Target, a GIY-YIG domain-containing protein from Alphaproteobacteria: MDTKSSIGSDGKVQKTNIQTGRDLIKSQIPLLPQKPGVYRMLDEGGNVLYVGKAVNLKKRVVSYTKPERISQRILRMVSETRKLEIITTHTEVEALLLESNLIKQFKPRFNVLLRDDKSFAQYIFTRR

Binder, the starting nanobody: QVQLVESGGGLVQPGGSLRLSCAASGFTFSSYTMNWYRQVPGQGLEWVTSIQTGGTTNYADSVKGRFTVSRDNPKSTVSLQMNSLKPEDTGVYYCMAIRFGLGGTYHWGQGTQVTVSS

The predicted pose of the binder on its target:
Amino acid sequence: MDTKSSIGSDGKVQKTNIQTGRDLIKSQIPLLPQKPGVYRMLDEGGNVLYVGKAVNLKKRVVSYTKPERISQRILRMVSETRKLEIITTHTEVEALLLESNLIKQFKPRFNVLLRDDKSFAQYIFTRR
Amino acid sequence: QVQLVESGGGLVQPGGSLRLSCAASGFTFSSYTMNWYRQVPGQGLEWVTSIQTGGTTNYADSVKGRFTVSRDNPKSTVSLQMNSLKPEDTGVYYCMAIRFGLGGTYHWGQGTQVTVSS
Repeated sequence: MDTKSSIGSDGKVQKTNIQTGRDLIKSQIPLLPQKPGVYRMLDEGGNVLYVGKAVNLKKRVVSYTKPERISQRILRMVSETRKLEIITTHTEVEALLLESNLIKQFKPRFNVLLRDDKSFAQYIFTRR
Repeated sequence: QVQLVESGGGLVQPGGSLRLSCAASGFTFSSYTMNWYRQVPGQGLEWVTSIQTGGTTNYADSVKGRFTVSRDNPKSTVSLQMNSLKPEDTGVYYCMAIRFGLGGTYHWGQGTQVTVSS
């Protein structure tokens, strides 16, 4: 009863899948700017899993590598992530606008799923 | 110098057609996803359609079946065929190039006016 997809049962994520996704994300962190912008996470097939915005792209992406601060749904997203892409913007307003339009365009699975979960939005905005 | 220059806008009656074109220069066109956005009077900027580097297209629900986006990489152009035009399609249409990556970039065109009115 512990074999859901690439994520383990009972909310536990398979160590191999989390490690692969987390290692990919960690490998990108030195290359990320401390600037506002938009990021997207893609799975192995190139499907857009999630689009997010940040006032500090590097800090936001670092947060996804800290499992003690993220929900099981976010861990599932990380476990599926195989590519990270970003766009820097000049202002936070530009990032907000670009994020909104990209979400409408791609309708990413985890933006829809995680938007219906207010806990995820609260979790993202309140962590350190 | 990066440039995106839209053309083909104009006044058309409801039910009519227009073909927009966007000529690009100053960047490697084939590596960018090309987009059309529109600024509708009294509303914000609205995404209309995209065509990816590999040719995959996506459309806003409001334009599916009526609009067709295409690209010509050798000529560095993206085009938007707009059929069955409605008054609510009125707006300034912008070409937008975007390249995702760890140092991703984006560029906006200057816009071309489309007016659908009797």

Where does this nanobody sit? In the starting model, it meets a strand carrying the target's E85, I86 and I87, with R40 on a strand beside it and T89 just beyond. Helical residues Q28, L31, N101, L102 and Q105 complete the site. It is a mixed surface: greasy patches, exposed strand backbone, and a few charged or polar groups.

What does the binder bring? Mostly CDR3, the loop holding I98, F100, G101, L102 and Y106. S50 in CDR2 hydrogen-bonds to Q105, while framework residues Y37 and W47 rest on N101 and Q105. Binder numbers simply count along the chain. Both chains have an L102, so watch whose is meant.

All structures and binding effects here are computed, not measured in a laboratory. Each variant is compared with the baseline, the best design so far.

### Variant 1: L102R/T105A

Two CDR3 positions change: leucine to arginine at 102, threonine to alanine at 105. Does the pair help or hurt?

Prediction: it is expected to hurt, and the baseline stays. The binder's L102 packs against the target's Q28 and L31, while T105 only grazes I87. The model gives no reliable placement for the replacements. A likely reason is that arginine brings charge to a spot where leucine offers a greasy surface, though the pair cannot be separated here.

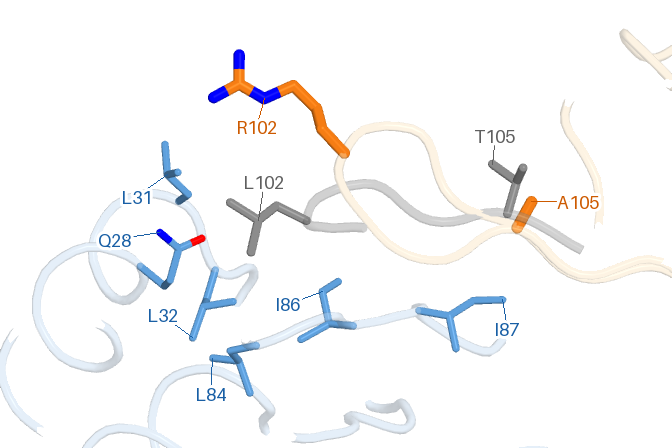
Close-up of L102R/T105A, with the old side chains gray, the new ones orange and target residues including Q28, L31, I86 and I87 blue. In every panel, a dashed line is a polar contact in that particular model; the text follows the consensus of the predictions, so the two can differ.

### Variant 2: L102Y

What if the same CDR3 leucine becomes tyrosine, an aromatic residue, with nothing else altered?

Prediction: computed binding goes down, so L102 remains in the baseline. The leucine's packing on Q28 and L31 is not replaced by any contact the model can place with confidence. Tyrosine is larger and carries a polar hydroxyl, so it may fit poorly where leucine sits.

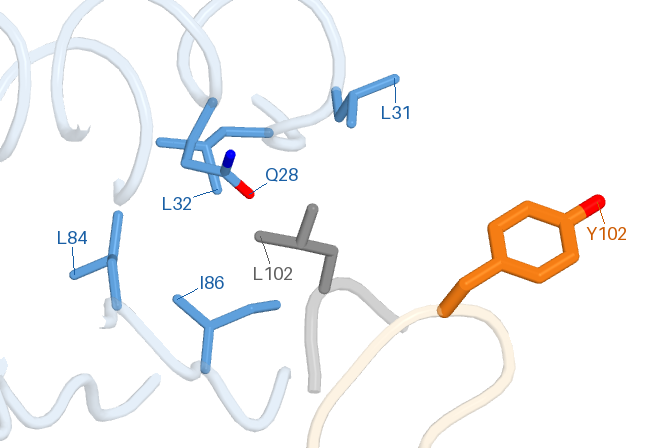
Close-up of L102Y laid onto the earlier design's pose, with the target's Q28, L31, L32, L84 and I86.

### Variant 3: G104Y

Glycine 104, late in CDR3, has no side chain. Should it gain a large aromatic one?

Prediction: the edit is expected to hurt, and G104 is kept. The glycine lies lightly against I86, I87 and T88 on the target strand. Where tyrosine would settle is uncertain in the model, but its bulk probably crowds a place where the chain runs close to the target.

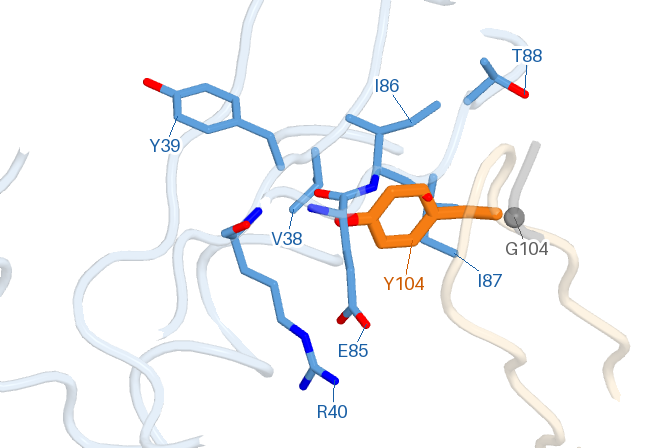
Close-up of G104Y laid onto the earlier design's pose, near target residues V38, Y39, R40, E85, I86, I87 and T88.

### Variant 4: S50R/G101A

Now one edit falls in CDR2, serine to arginine at 50, and one in CDR3, glycine to alanine at 101. What does the combination do?

Prediction: computed binding goes down; neither edit is carried forward. In the baseline, S50 hydrogen-bonds to Q105, and G101 pairs backbone to backbone with I86. Neither new residue has a dependable modelled position. Arginine's added length and charge may disturb the first contact, but alanine could equally be responsible.

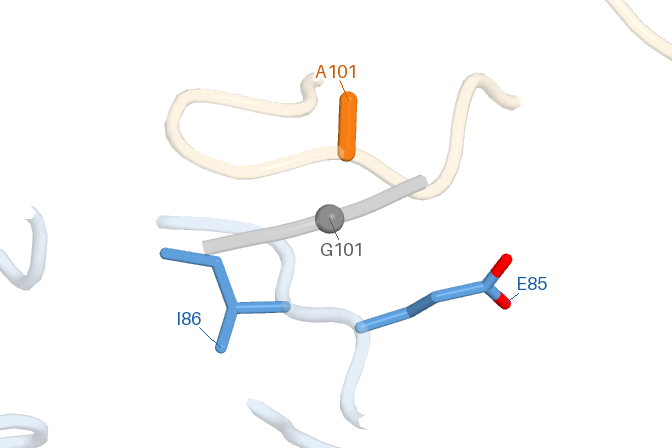
Close-up of G101A, with the target's E85 and I86.

### Variant 5: G101W

Position 101 again, alone this time: can glycine give way to tryptophan, the largest side chain of all?

Prediction: it is expected to hurt, so glycine stays. G101's contribution is its backbone hydrogen bond with I86, which needs no side chain. The model cannot say with confidence where W101 goes. The inference is one of size: so much bulk may keep the loop from lying close to the strand.

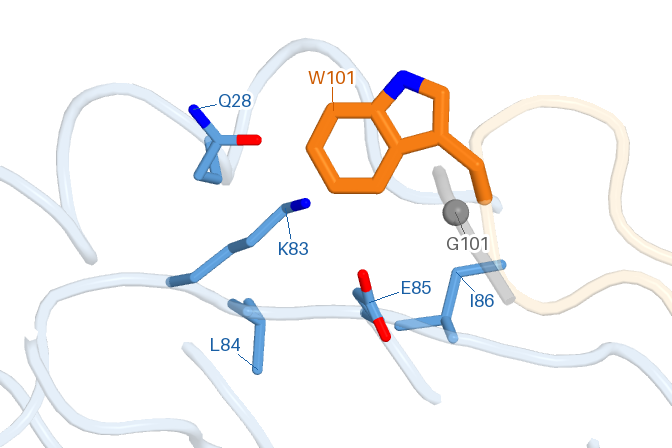
Close-up of G101W, with the target's Q28, K83, L84, E85 and I86.

### Variant 6: I98P/G101S/Y106N

Three CDR3 edits arrive together: isoleucine to proline at 98, glycine to serine at 101, tyrosine to asparagine at 106. Is the sum better or worse?

Prediction: computed binding goes down, and all three are dropped. The baseline has I98 against I87, G101 bonded to the backbone of I86, and Y106 across I87 and T89. None of the substitutes can be positioned reliably. Asparagine is smaller and more polar than tyrosine, so lost packing may contribute, but the result convicts no single edit.

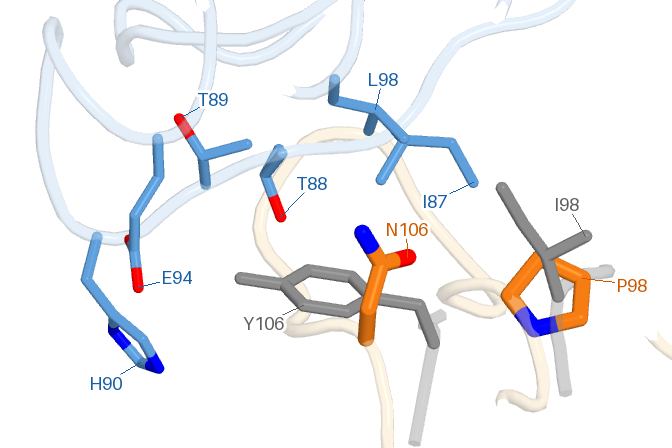
Close-up of I98P and Y106N laid onto the earlier design's pose, with the target's I87, T88, T89, H90, E94 and L98.

### Variant 7: T105A

Threonine to alanine at 105 has already appeared in company. What does this CDR3 edit do by itself?

Prediction: it is expected to help, and A105 enters the baseline. The contacts say little about why: threonine grazes I87 before, and alanine grazes I87 after. Perhaps the smaller, less polar side chain simply suits the edge of a greasy contact.

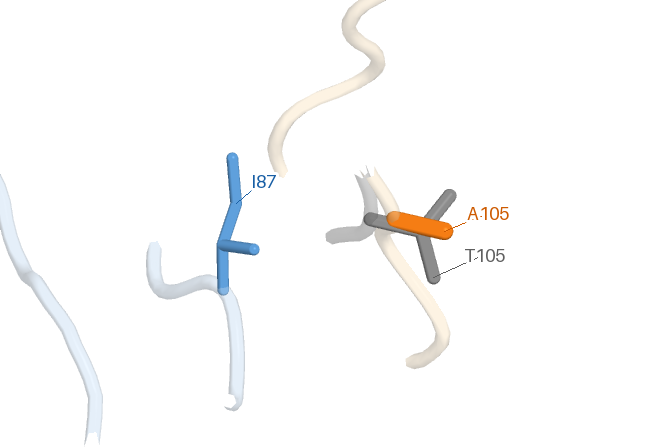
Close-up of T105A, the old binder laid onto the new pose, with the target's I87.

### Variant 8: F100L/L102V/G104N

Three more CDR3 edits: phenylalanine to leucine at 100, leucine to valine at 102, glycine to asparagine at 104. Can the loop absorb them all?

Prediction: computed binding goes down a long way, and the baseline is unchanged. There, F100 covers the target's R40, E85, I87 and L102; the binder's L102 meets L31; G104 skims I86 and I87. The model offers no firm pose for the new trio. Both hydrophobic edits shrink the side chain, which may cost coverage, though the separate shares are unknown.

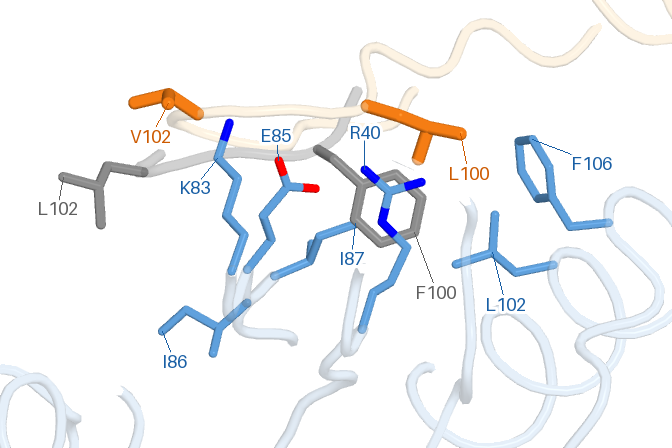
Close-up of F100L and L102V, with the target's R40, K83, E85, I86, I87, L102 and F106.

### Variant 9: F100Y/L102Y

What if positions 100 and 102 in CDR3 both become tyrosine?

Prediction: the pair is expected to hurt badly; F100 and L102 remain. Phenylalanine's contacts with R40, E85, I87 and the target's L102, and leucine's with L31, have no trustworthy counterparts in the variant. F100Y keeps the ring but adds a hydroxyl, and L102Y adds both size and polarity. Those polar additions may fit badly among greasy neighbors, with the blame still shared.

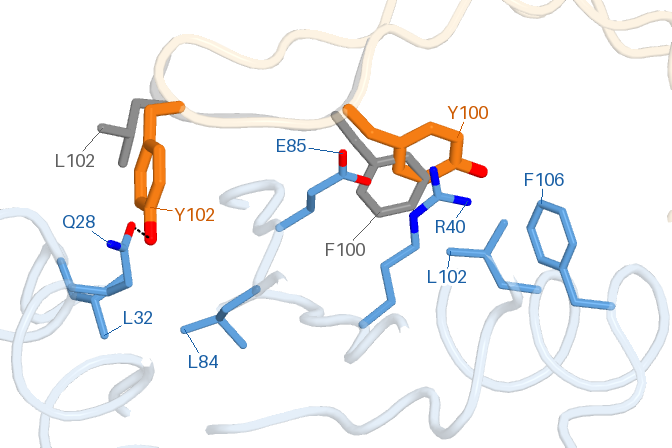
Close-up of F100Y/L102Y, with the target's Q28, L32, R40, L84, E85, L102 and F106.

### Variant 10: Y106R

Near the end of CDR3, can arginine stand in for tyrosine 106?

Prediction: computed binding goes down sharply, and Y106 stays. In the current baseline it packs on I87, T89 and L98 and hydrogen-bonds to E94. The arginine's own position is not settled. It gives up the aromatic ring, a possible cost, yet its positive charge could suit acidic E94, so the contacts do not really explain so large a drop.

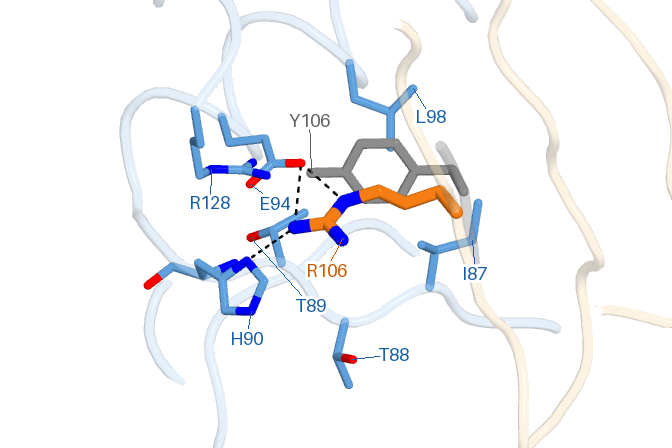
Close-up of Y106R, with the target's I87, T88, T89, H90, E94, L98 and R128.

### Variant 11: F100M/A105S

Methionine replaces phenylalanine at 100, and serine replaces alanine at 105, both in CDR3. Which way does this go?

Prediction: it is expected to hurt a great deal, so F100 and A105 are retained. F100 spreads over R40, E85, I87 and the target's L102, whereas A105 just reaches I87. No confident arrangement emerges for M100 or S105. Methionine is hydrophobic but not aromatic, so losing the flat ring may matter; the serine edit clouds that reading.

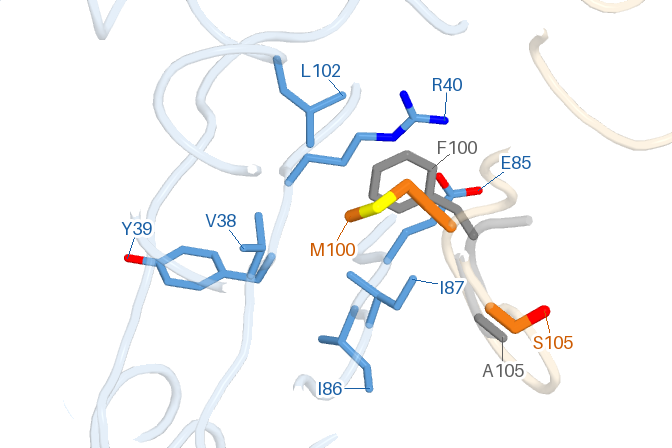
Close-up of F100M/A105S, with the target's V38, Y39, R40, E85, I86, I87 and L102.

### Variant 12: S50E/F100W

CDR2 serine 50 becomes glutamate while CDR3 phenylalanine 100 becomes tryptophan. Does this exchange pay?

Prediction: computed binding goes up, and both edits join the baseline. E50 keeps the hydrogen bond to Q105 that S50 makes. W100 holds F100's contacts with R40, E85, I87 and the target's L102, and adds V38, Y39 and I86. The larger aromatic surface is a plausible source of the gain, but the test does not isolate it from S50E.

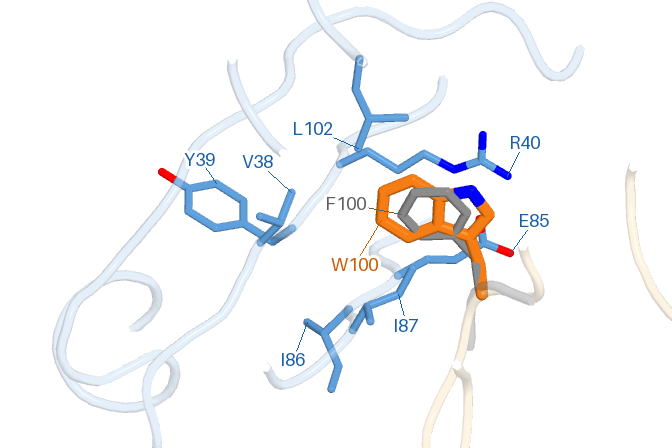
Close-up of F100W, with the target's V38, Y39, R40, E85, I86, I87 and L102.

### Variant 13: G103N

Glycine 103, in the middle of CDR3, becomes asparagine. Does a small polar side chain matter here?

Prediction: it is expected to help, and N103 is carried forward. Neither the glycine nor the asparagine makes a lasting contact with the target, so the interface does not explain the gain.

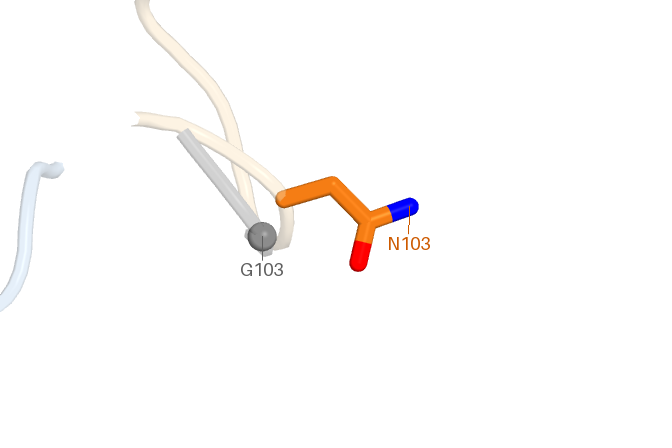
Close-up of G103N, the old binder laid onto the new pose, with no target residue close enough to be drawn.

### Variant 14: G101S/A105T/Y106R

Three CDR3 edits again: glycine to serine at 101, alanine back to threonine at 105, tyrosine to arginine at 106. How do they fare together on this baseline?

Prediction: computed binding goes up, and all three are adopted. S101 preserves the backbone pairing with I86, and T105 still only brushes I87. Y106 packs on T89 and L98; R106 instead packs on I87 and T89, hydrogen-bonds to the backbone of T88 and forms a salt bridge with E94. The pose also shifts, giving L45 and W47 backbone hydrogen bonds to N101. Opposite charges at R106 and E94 probably help, but the edits share the credit.

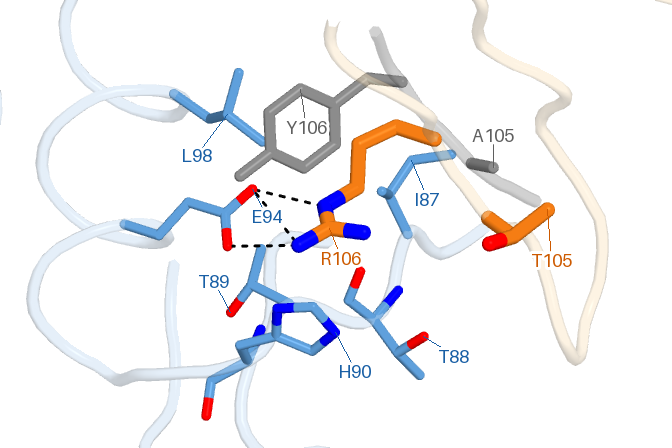
Close-up of A105T and Y106R, with the target's I87, T88, T89, H90, E94 and L98.

### Variant 15: S101Y

Could the new serine at CDR3 position 101 be tyrosine instead?

Prediction: it is expected to hurt badly, and S101 stays. Tyrosine gains contacts of its own: hydrogen bonds to Q28 and to the backbone of L84, plus packing on L84 and E85. But the backbone pairing with I86 disappears and the binder adopts a different pose. Tyrosine's size is the likely trouble.

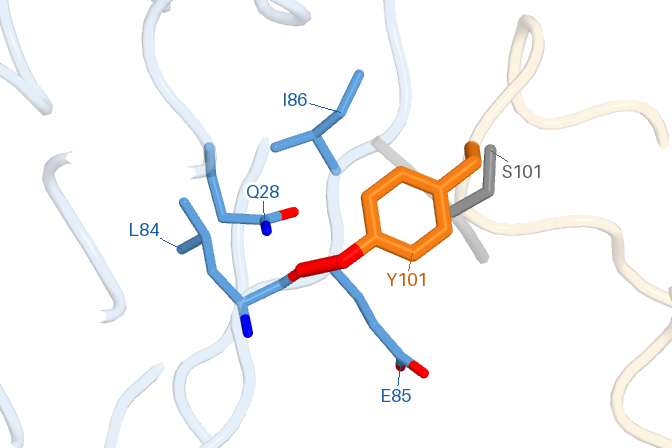
Close-up of S101Y, with the target's Q28, L84, E85 and I86.

### Variant 16: I98Q

At the start of the CDR3 contacts, isoleucine 98 becomes glutamine. Is a polar side chain welcome?

Prediction: computed binding goes down steeply, and I98 is kept. Q98 still packs on I87 and even gains T88, through packing and hydrogen bonds. Elsewhere the shifted pose loses the contacts of Y37, L45 and W47 with N101, and brings E50 near the like-charged E94. Glutamine's polarity may suit this greasy spot less well than isoleucine, despite the local gains.

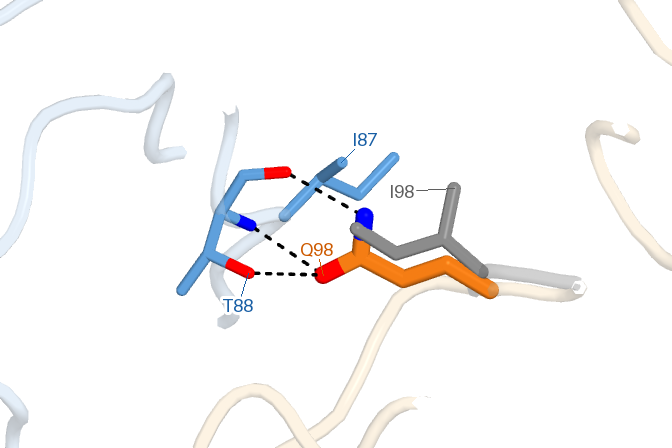
Close-up of I98Q, the old binder laid onto the new pose, with the target's I87 and T88.

### Variant 17: L102V

Leucine 102 in CDR3 becomes valine, alone this time. Is a slightly shorter hydrophobic side chain enough?

Prediction: the edit is expected to hurt by a wide margin, so leucine remains. L102 packs on the target's Q28, L31 and L32; V102 moves to P33 and I86, with a backbone hydrogen bond to T88. The pose shifts, Y37 and W47 turn toward Q105 and F106, and the backbone bonds of L45 and W47 to N101 are lost. Valine is probably too small to hold leucine's place.

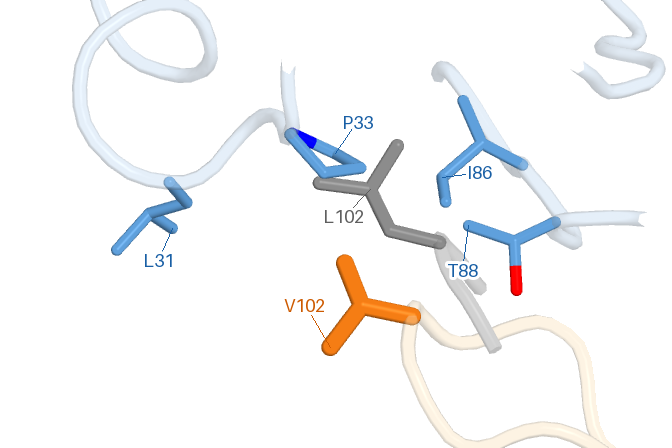
Close-up of L102V, the old binder laid onto the new pose, with the target's L31, P33, I86 and T88.

### Variant 18: S101R

One more question for CDR3 position 101: can serine become arginine?

Prediction: computed binding goes down, and S101 is retained. R101 keeps the backbone pairing with I86, and the binder's L102 even gains packing on L84. The contacts therefore do not account for the loss, though a long charged side chain with no target contact of its own may be a burden.

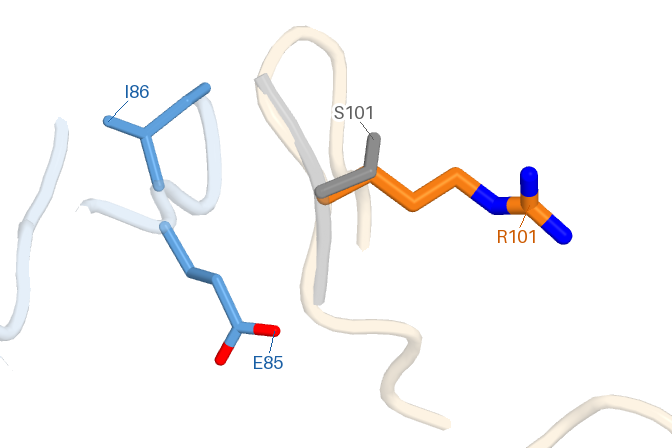
Close-up of S101R, with the target's E85 and I86.

### What this target wants

The best design is the baseline from variant 14. It differs from the start by S50E, F100W, G101S, G103N and Y106R, with T105 back to its original residue, and its predicted binding is far better.

Final design: QVQLVESGGGLVQPGGSLRLSCAASGFTFSSYTMNWYRQVPGQGLEWVTEIQTGGTTNYADSVKGRFTVSRDNPKSTVSLQMNSLKPEDTGVYYCMAIRWSLNGTRHWGQGTQVTVSS

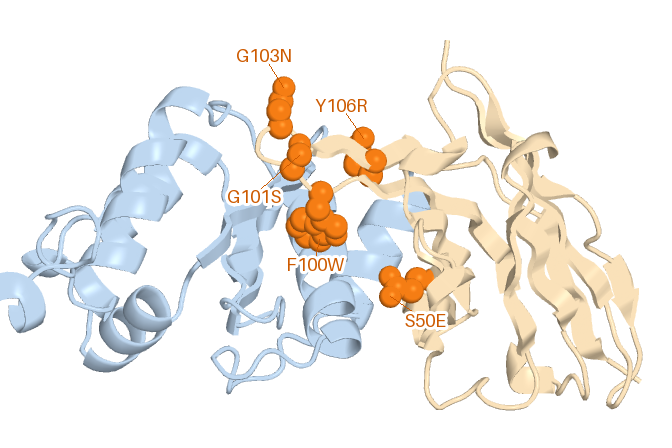
The whole final complex, with the target pale blue, the binder pale orange and the side chains that differ from the start shown as orange spheres.

So what do the predictions favor? At 102, leucine: arginine, tyrosine and valine all fare worse, with tyrosine and valine each tested alone. At 98, a greasy isoleucine against I87; glutamine alone costs a great deal. At 100, a broad aromatic: tryptophan does well, though it arrives with E50, while leucine, methionine and tyrosine fail only in combinations.

At 101, the predictions favor something small that leaves the backbone pairing with I86 intact. Serine succeeds in one combination and fails in another, while tryptophan, tyrosine and arginine each hurt alone. G104 also pairs with the strand in the final model, through the backbones of I86 and T88, and tyrosine there is unfavorable.

Position 106 depends on its surroundings. Arginine hurts alone in an earlier baseline, yet belongs to a winning trio in which it reaches E94. At 50, glutamate keeps the Q105 hydrogen bond, but its own value is unproven. Position 105 makes only slight contact, and N103 helps without touching the target.

The framework residues Y37, L45 and W47 meet N101, and W108 hydrogen-bonds to E94; none is varied here, so their needs remain untested. What to avoid, then, is bulk at 101 and 104, polarity at 98, and any departure from leucine at 102 among those tried.